# Editing a nanobody against archaeal HypA

A histidine sits near the start of a long helix in HypA, the only aromatic side chain in a site otherwise lined with leucines, methionines and assorted polar residues. Beside the helix runs a strand with acidic residues at one end. This archaeal hydrogenase maturation factor is our target, and the binder is a 120-residue nanobody. All structures and binding effects here come from computation, and none has been measured.

Target sequence: MEAMHEMSLALSLLDTIKKSLEGKNVKKLREITIEVGSLAMVNTEQLSFCFSIVAKGEIFSDMKLDIQKKEAVFRCISCLREVSSEELLSNCSFCGSSMEFISGDELILKRIKAEVEDA

Starting nanobody: DVQLVESGGGLVQAGGSLGLSCAASGTINSILSMGWYRQAPGKQREMVATSYEGFPPDYADSAKGRFTISRDNAKNTVYLQMNSLKPEDTAVYYCNYFFQDDELRFKYYWGQGTQVTVSS

This is the structural model for those sequences.
């Protein structure tokens, strides 16, 4: 299956969401926000599709998956300028020195909006 | 901190076999995938094989039928058995883990790489 990575990730996200809701009387999930770095090697369109397949049940029926892409951040080892990029940067456009990777290779489950019933 | 250590690389004749292993050191909550990538000189890093929790492994076309990935969850270790090796398999092989740390964060970790050289 072409999207094996994204399907595995979707199932892992679903499991994580379910675990974070344990002990809560959740009526409905309204929105799930994830942040995906540009270098996280994730096809976000495929991830969204895979998640829609695995997120079954009434509590997901009207849920919106919000995928927020975040550019990777690099810093020049010489002039210390920071640059955001969707792609890997090797050299500083100002001084030609090497770039150091700072961030942008993570996927973060950032927020869960849910309707919870009173005890 | 988590560190990945590959082992098992080396020099082998074409048609031969090598077994690679990669173990994670440090505290890990759960591992969702463990895999192998390789990079030959002057080429981009490419996926070779990936083991997913609960799914069949994924292989690059160049690896199918010759390479077998397996994992030991108790030891946080992934293996790659490489058979029928060809000179074009010569590369630095990197293991790659994708796991959830102690927050709602999913991260990729890379090993330092192990050299595999296949002589004709």
């Amino acid at each position: 299956m072409e999207a094996m990575h994204e399907m595995s990730l979707a199932l892992s996200l679903l499991d994580t969401i379910k675990k974070s809701l344990e002990g809560k009387n959740v009526k409905k999930l309204r929105e799930i926000t994830i942040e995906v770095g540009s270098l996280a090697m994730v096809n976000t369109e495929q991830l969204s599709f895979c998640f829609s397949i695995v997120a079954k049940g009434e509590i997901f029926s009207d849920m919106k998956l919000d995928i927020q892409k975040k550019e990777a951040v690099f810093r020049c080892i010489s002039c210390l300028r920071e640059v955001s990029s969707e792609e890997l940067l090797s050299n500083c456009s100002f001084c030609g020195s090497s770039m150091e990777f700072i961030s942008g290779d993570e996927l973060i489950l950032k927020r869960i909006k849910a309707e919870v019933e009173d005890a | 901190d988590v560190q990945l250590v590959e082992s098992g690389g080396g020099l082998v004749q074409a048609g031969g076999s090598l077994g690679l292993s990669c173990a994670a050191s440090g505290t890990i909550n759960s591992i969702l995938s463990m895999g192998w990538y390789r990079q030959a000189p002057g080429k981009q890093r490419e996926m070779v094989a990936t083991s997913y929790e609960g799914f069949p492994p994924d292989y690059a076309d160049s690896a199918k039928g010759r390479f077998t990935i397996s994992r030991d969850n108790a030891k946080n270790t992934v293996y790659l058995q490489m058979n029928s090796l060809k000179p074009e398999d010569t590369a630095v092989y990197y293991c790659n883990y994708f796991f959830q740390d102690d927050e709602l964060r999913f991260k990729y970790y890379w090993g330092q790489g192990t050299q595999v050289t296949v002589s004709s």

Numbering runs sequentially along each chain rather than following an antibody scheme. In the starting model, the nanobody's Leu32 (CDR1), Tyr52 and Phe55 (CDR2) rest on the helix. Its CDR3 pairs with the strand, backbone to backbone, and sets Phe106 between strand and helix.

Each round edits the nanobody and compares the result with the working design, the best so far.

## Round 1: tyrosine 52 to valine, aspartate 58 to methionine, arginine 105 to methionine, phenylalanine 106 to leucine

Predicted binding is weaker, and no reliable complex emerges. The edits shrink two aromatic residues that lie against the helix and remove Arg105's salt bridge to HypA's Glu106. Any of these losses could be responsible.

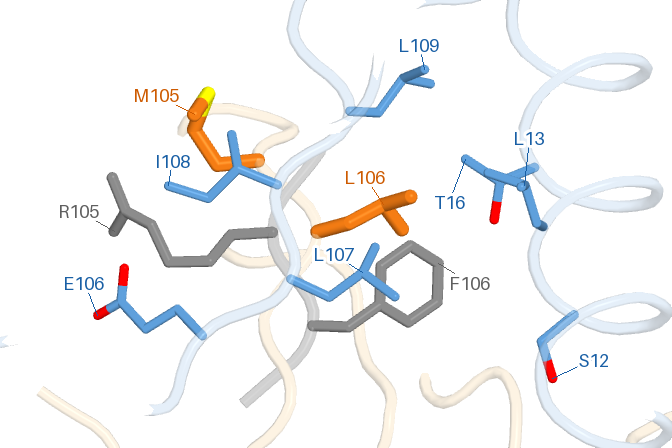
Phenylalanine 106 to leucine and arginine 105 to methionine near HypA's Ser12, Leu13 and Glu106, with old side chains gray, new ones orange and target residues blue. Throughout, dashed lines are the polar contacts of just the one model drawn; the description keeps to bonds found in a majority of the models.

## Round 2: tyrosine 52 to aspartate, aspartate 58 to asparagine, leucine 104 to lysine, arginine 105 to phenylalanine

The calculation disfavors this set and cannot place it with confidence. Charges replace Tyr52, which covers HypA's Met4, His5 and Ser8, and Leu104, which lies against HypA's Leu109. Burying those charges could be costly, and Arg105's charge is gone too.

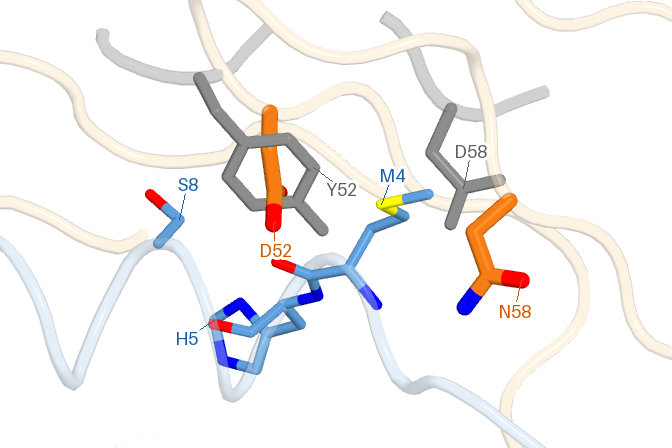
Tyrosine 52 to aspartate and aspartate 58 to asparagine beside HypA's Met4, His5 and Ser8.

## Round 3: glutamate 53 to glycine, tyrosine 108 to tryptophan

The pair is predicted to be tolerated, leaving things about level. Glu53 only grazes the target, so there is little to lose. Trp108 keeps tyrosine's hydrogen bond to the backbone of HypA's Ala40 and its packing on His5 and Met41, but drops the hydrogen bond to His5. The starting nanobody remains the working design.

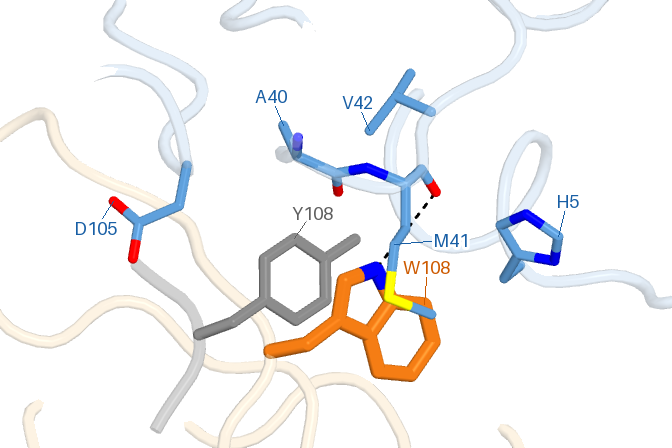
Tyrosine 108 to tryptophan among HypA's His5, Ala40 and Met41.

## Round 4: phenylalanine 106 to isoleucine

This edit is predicted to be damaging, and the binding mode becomes uncertain. Phe106 touches HypA's Ser12, Leu13, Thr16 and Leu107. Isoleucine is hydrophobic too, but its shorter, branched shape probably cannot fill the space between helix and strand.

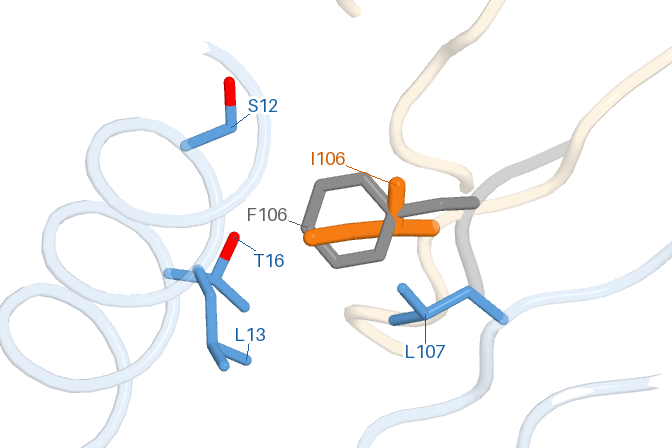
Phenylalanine 106 to isoleucine facing HypA's Ser12, Leu13, Thr16 and Leu107.

## Round 5: proline 56 to aspartate, aspartate 58 to arginine, leucine 104 to lysine

The predicted effect is negative, with no trustworthy arrangement of the two proteins. Pro56 and Asp58 merely brush HypA's Met4, so their contacts explain little. Losing proline may loosen CDR2, or lysine may sit poorly against HypA's Leu109.

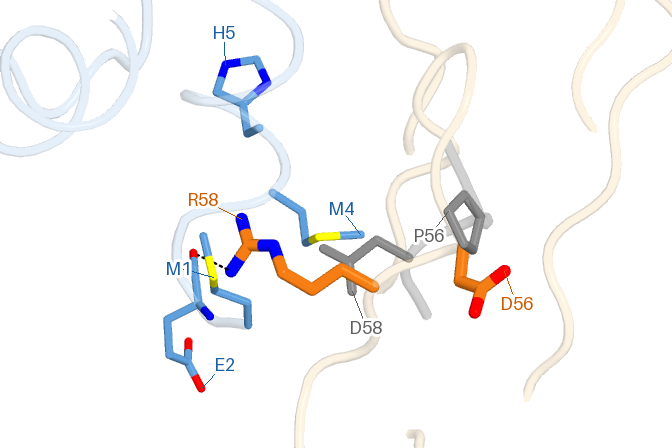
Proline 56 to aspartate and aspartate 58 to arginine near HypA's Glu2 and Met4.

## Round 6: tyrosine 108 to histidine

The calculation strongly favors this edit, and it enters the working design. His108 retains the hydrogen bond to the backbone of HypA's Ala40 and the packing on Ala40 and Met41, while letting go of His5. Next door, Lys107 gains contact with HypA's Asp105. A smaller ring may fit this corner more easily, though the contacts alone do not explain so large a gain.

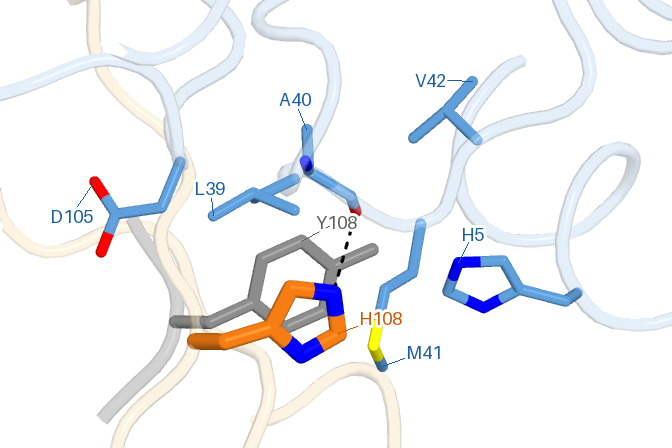
Tyrosine 108 to histidine beside HypA's His5, Ala40 and Met41.

## Round 7: asparagine 29 to phenylalanine, phenylalanine 106 to tryptophan

Predicted binding is much stronger, and both edits are kept. In the working design, Phe106 touches HypA's Leu9, Ser12 and Leu107. Tryptophan also reaches Leu13, Thr16 and Leu109, and adds a hydrogen bond to Ser12, as its ring NH allows. Position 29 has no lasting target contact either way, so tryptophan is the likelier contributor, although this round cannot separate them.

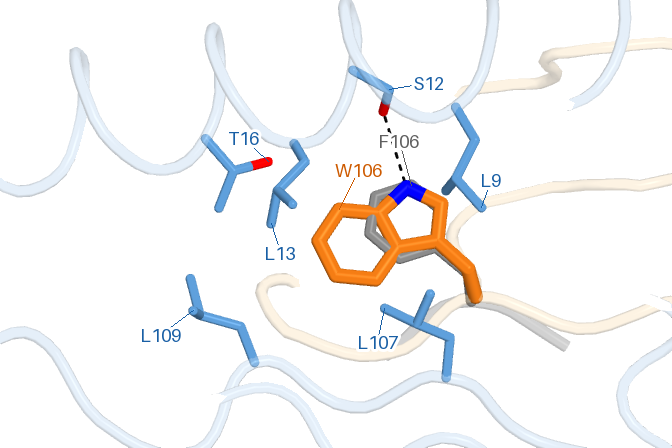
Phenylalanine 106 to tryptophan among HypA's Leu9, Ser12, Leu13, Thr16 and Leu107.

## Round 8: leucine 32 to asparagine, phenylalanine 98 to histidine, arginine 105 to lysine, lysine 107 to tyrosine

These edits are predicted to be very damaging and yield no dependable complex. Leu32 and Phe98 both cover HypA's Leu9, which more polar replacements may suit less well. Position 105 stays positive, but tyrosine cannot reproduce Lys107's salt bridge to HypA's Asp105.

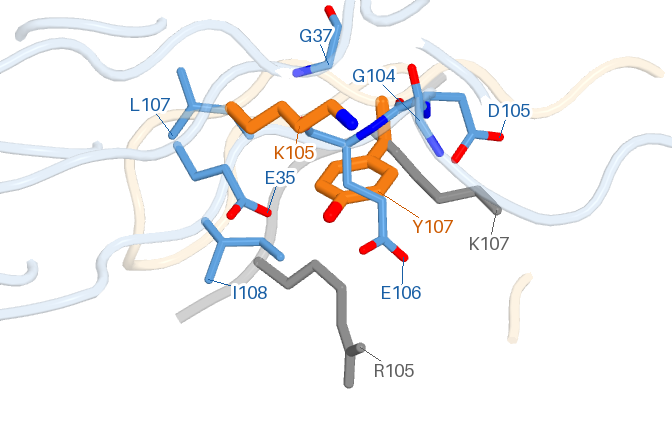
Arginine 105 to lysine and lysine 107 to tyrosine, overlaid on the earlier design's pose near HypA's Asp105 and Glu106.

## Round 9: phenylalanine 98 to leucine, glutamine 100 to glutamate, leucine 104 to glycine, histidine 108 to tyrosine

The predicted effect is strongly negative. Glu100 loses glutamine's hydrogen bond to HypA's Thr16. Gly104 loses the backbone hydrogen bond to HypA's Leu109, perhaps because glycine makes the strand too flexible. Tyr108 undoes round 6, touching HypA's His5 instead of Met41, while Leu98 keeps Leu9 but leaves His5.

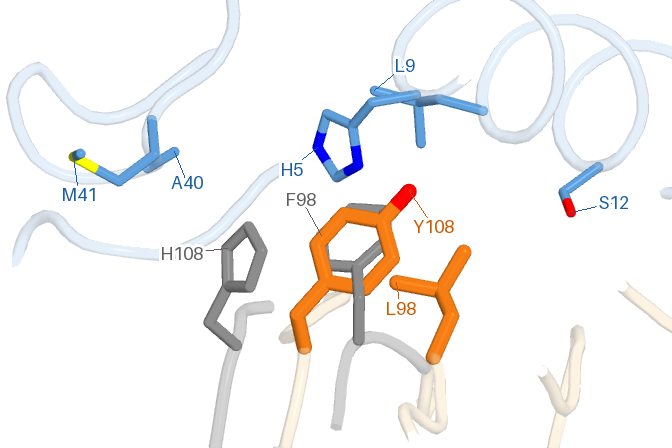
Histidine 108 to tyrosine and phenylalanine 98 to leucine near HypA's His5, Leu9 and Met41.

## Round 10: phenylalanine 55 to arginine, glutamine 100 to glutamate, lysine 107 to glutamate

The calculation heavily disfavors the trio and settles on no convincing placement. Arginine brings charge to where Phe55 meets HypA's Met7, Ser8 and Leu11. Glu107 would face the like charges of HypA's Asp105 and Glu106, and Gln100's bond to the target's Thr16 is also at risk.

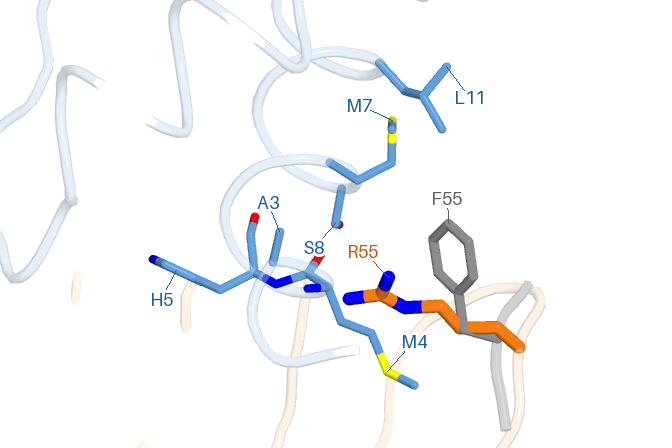
Phenylalanine 55 to arginine, overlaid on the earlier design's pose beside HypA's Met7, Ser8 and Leu11.

## Round 11: phenylalanine 55 to leucine, phenylalanine 98 to leucine, leucine 104 to alanine

This combination is predicted to be advantageous and becomes the working design. Leu55 keeps HypA's Met7, Ser8 and Leu11 and adds Met4, while Leu98 still covers Leu9. Unlike glycine in round 9, Ala104 preserves the backbone bond to HypA's Leu109, suggesting that a small side chain suffices. Gln100 also gains a hydrogen bond to the target's Ser12. No single edit can claim the gain.

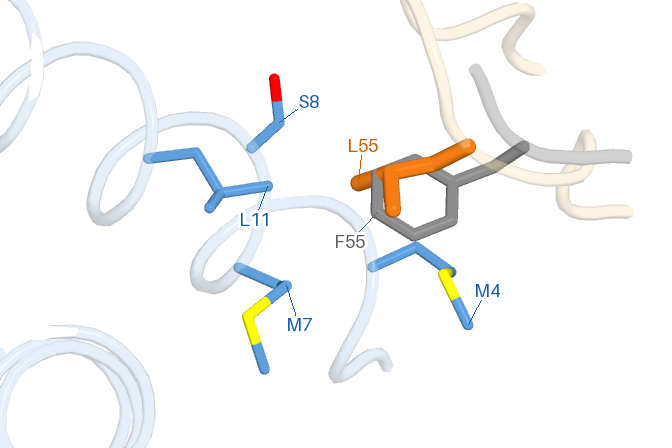
Phenylalanine 55 to leucine against HypA's Met4, Met7, Ser8 and Leu11.

## Round 12: arginine 105 to glutamine, tryptophan 106 to phenylalanine

Predicted binding is far weaker. Gln105 still touches HypA's Ile108 but forms no salt bridge with Glu106. Phe106 keeps the backbone pairing, yet gives up HypA's Thr16 and Leu109 and the hydrogen bond to Ser12. This fits round 7, although the lost charge may matter too.

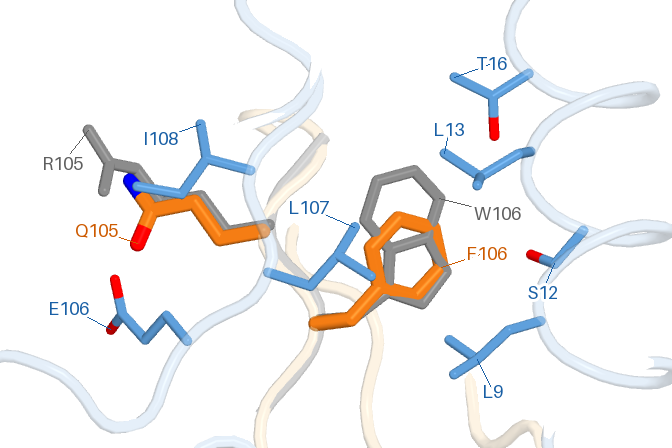
Tryptophan 106 to phenylalanine and arginine 105 to glutamine near HypA's Ser12, Thr16 and Glu106.

## Round 13: lysine 107 to asparagine

On its own, this edit is predicted to be severely damaging, leaving the complex unresolved. Lys107 lies along HypA's Asp105 and Glu106 and forms a salt bridge with the former. Short, neutral asparagine presumably lacks the reach and charge that this acidic patch calls for.

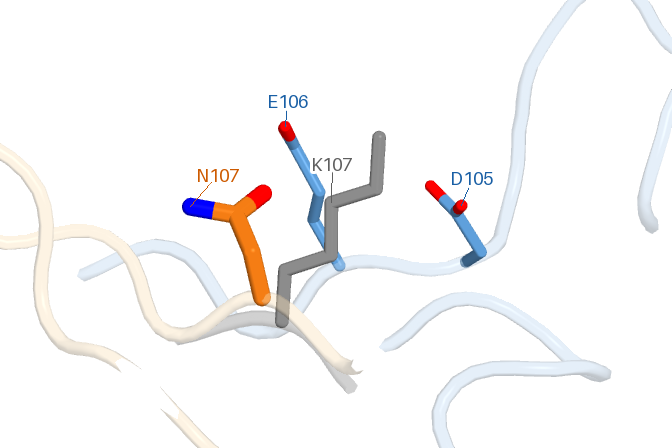
Lysine 107 to asparagine, overlaid on the earlier design's pose next to HypA's Asp105 and Glu106.

## Round 14: tyrosine 52 to glycine

The calculation comes down hard against this edit. Tyr52 covers HypA's Met4, His5 and Ser8 and hydrogen-bonds to the His5 backbone, whereas glycine only skims Ser8. The nanobody's Tyr37 also loses HypA's Met41, hinting that the ring supports the wider interface.

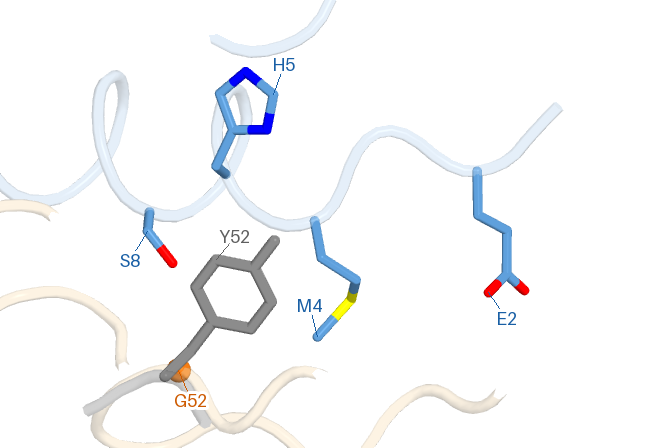
Tyrosine 52 to glycine beside HypA's Met4, His5 and Ser8.

## Round 15: leucine 32 to methionine, tyrosine 52 to aspartate, arginine 105 to asparagine

Here the predicted effect is large and negative. Asp52 hydrogen-bonds to HypA's Ser8 but leaves Met4 and His5. Met32 loses the target's Leu9, Asn105 loses the salt bridge, and Leu55 slips off HypA's Ser8 and Leu11. New hydrogen bonds from the nanobody's Ser33 and Tyr37 to HypA's His5 apparently do not compensate.

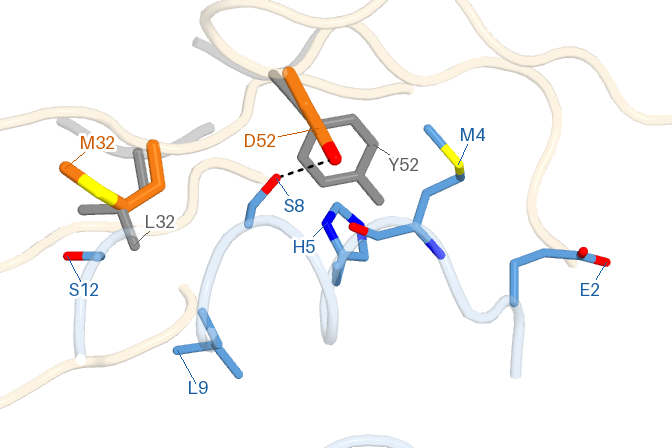
Tyrosine 52 to aspartate and leucine 32 to methionine along HypA's Met4, His5, Ser8, Leu9 and Ser12.

## Round 16: serine 30 to arginine, leucine 32 to isoleucine, aspartate 58 to glutamate, phenylalanine 99 to isoleucine

Predicted binding is stronger, and the whole set is carried forward. Where Ser30 had no lasting contact, arginine forms a salt bridge with HypA's Asp15, despite nearby Lys19. Glu58 lies on HypA's Met4, whereas Asp58 sat close to the like-charged Glu2. Ile32 trades the target's Leu9 for Ser8, and position 99 stays off the interface. Better charge matching is a plausible, though unisolated, cause.

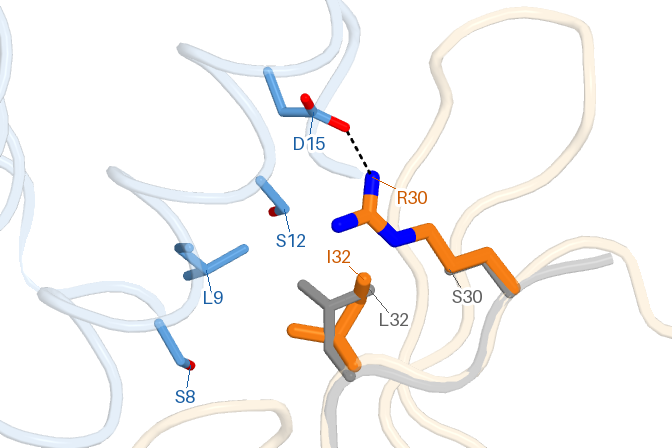
Leucine 32 to isoleucine and serine 30 to arginine near HypA's Ser8, Ser12 and Asp15.

## Round 17: isoleucine 32 to phenylalanine, leucine 55 to arginine

The pair is strongly disfavored by the calculation. Arg55 makes only glancing contact with HypA's Met4, Met7, Ser8 and Leu11, where leucine fits closely. As in round 10, charge seems ill suited to this mostly nonpolar patch. Phe32 keeps the target's Ser12 but loses Ser8.

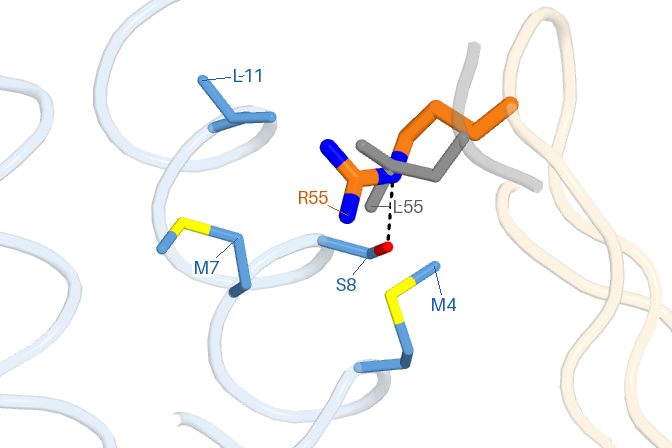
Leucine 55 to arginine facing HypA's Met4, Met7, Ser8 and Leu11.

## Round 18: isoleucine 32 to serine, tyrosine 52 to lysine

These edits are predicted to be highly damaging. Ser32 makes hydrogen bonds to HypA's Ser8 and Ser12, and Lys52 makes one to the His5 backbone. However, positions 52, 55 and 56 all lose HypA's Met4. Polar bonds again seem a poor exchange for hydrophobic cover.

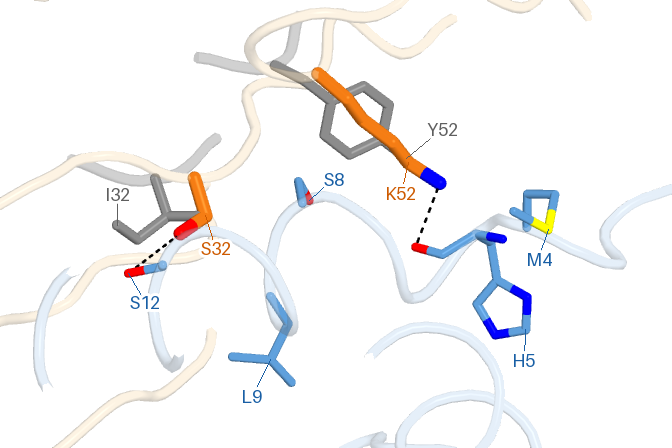
Tyrosine 52 to lysine and isoleucine 32 to serine along HypA's Met4, His5, Ser8 and Ser12.

## What HypA wants from a binder

The best design comes from round 16 and also carries the edits of rounds 6, 7 and 11. Its predicted binding is far stronger than the starting nanobody's, and its interface is confidently modelled.

Final nanobody: DVQLVESGGGLVQAGGSLGLSCAASGTIFRIISMGWYRQAPGKQREMVATSYEGLPPEYADSAKGRFTISRDNAKNTVYLQMNSLKPEDTAVYYCNYLIQDDEARWKHYWGQGTQVTVSS

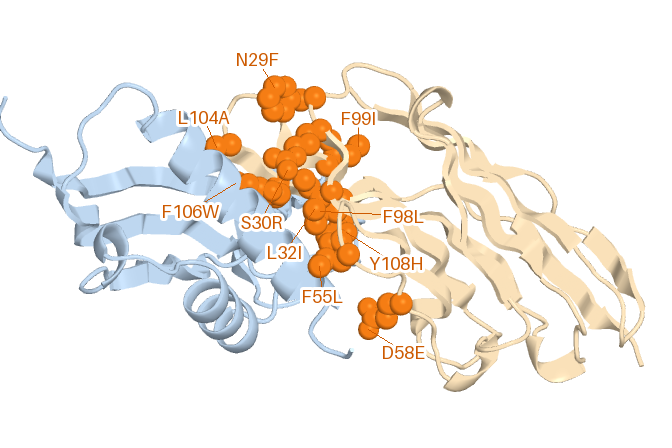
The final complex, with HypA pale blue, the nanobody pale orange and side chains that differ from the start as orange spheres.

The predictions favor a large aromatic at nanobody position 106, preferably tryptophan, between HypA's helix and strand. Around it, they favor backbone pairing through positions 104 and 106, and positive side chains at 105 and 107 facing HypA's Glu106 and Asp105. The evidence for charge is clearest at Lys107. Beside HypA's Met41, position 108 does best with histidine.

Along the helix, the calculations prefer Tyr52 over the target's Met4, His5 and Ser8, with hydrophobic side chains at 32, 55 and 98. Arg30 opposite HypA's Asp15 may help, though it arrives only with other edits.

The predictions argue against shrinking positions 52 or 106 and against removing the charge at 107. Less directly, they warn against glycine at 104 and against trading hydrophobic packing on the helix for charges or extra hydrogen bonds.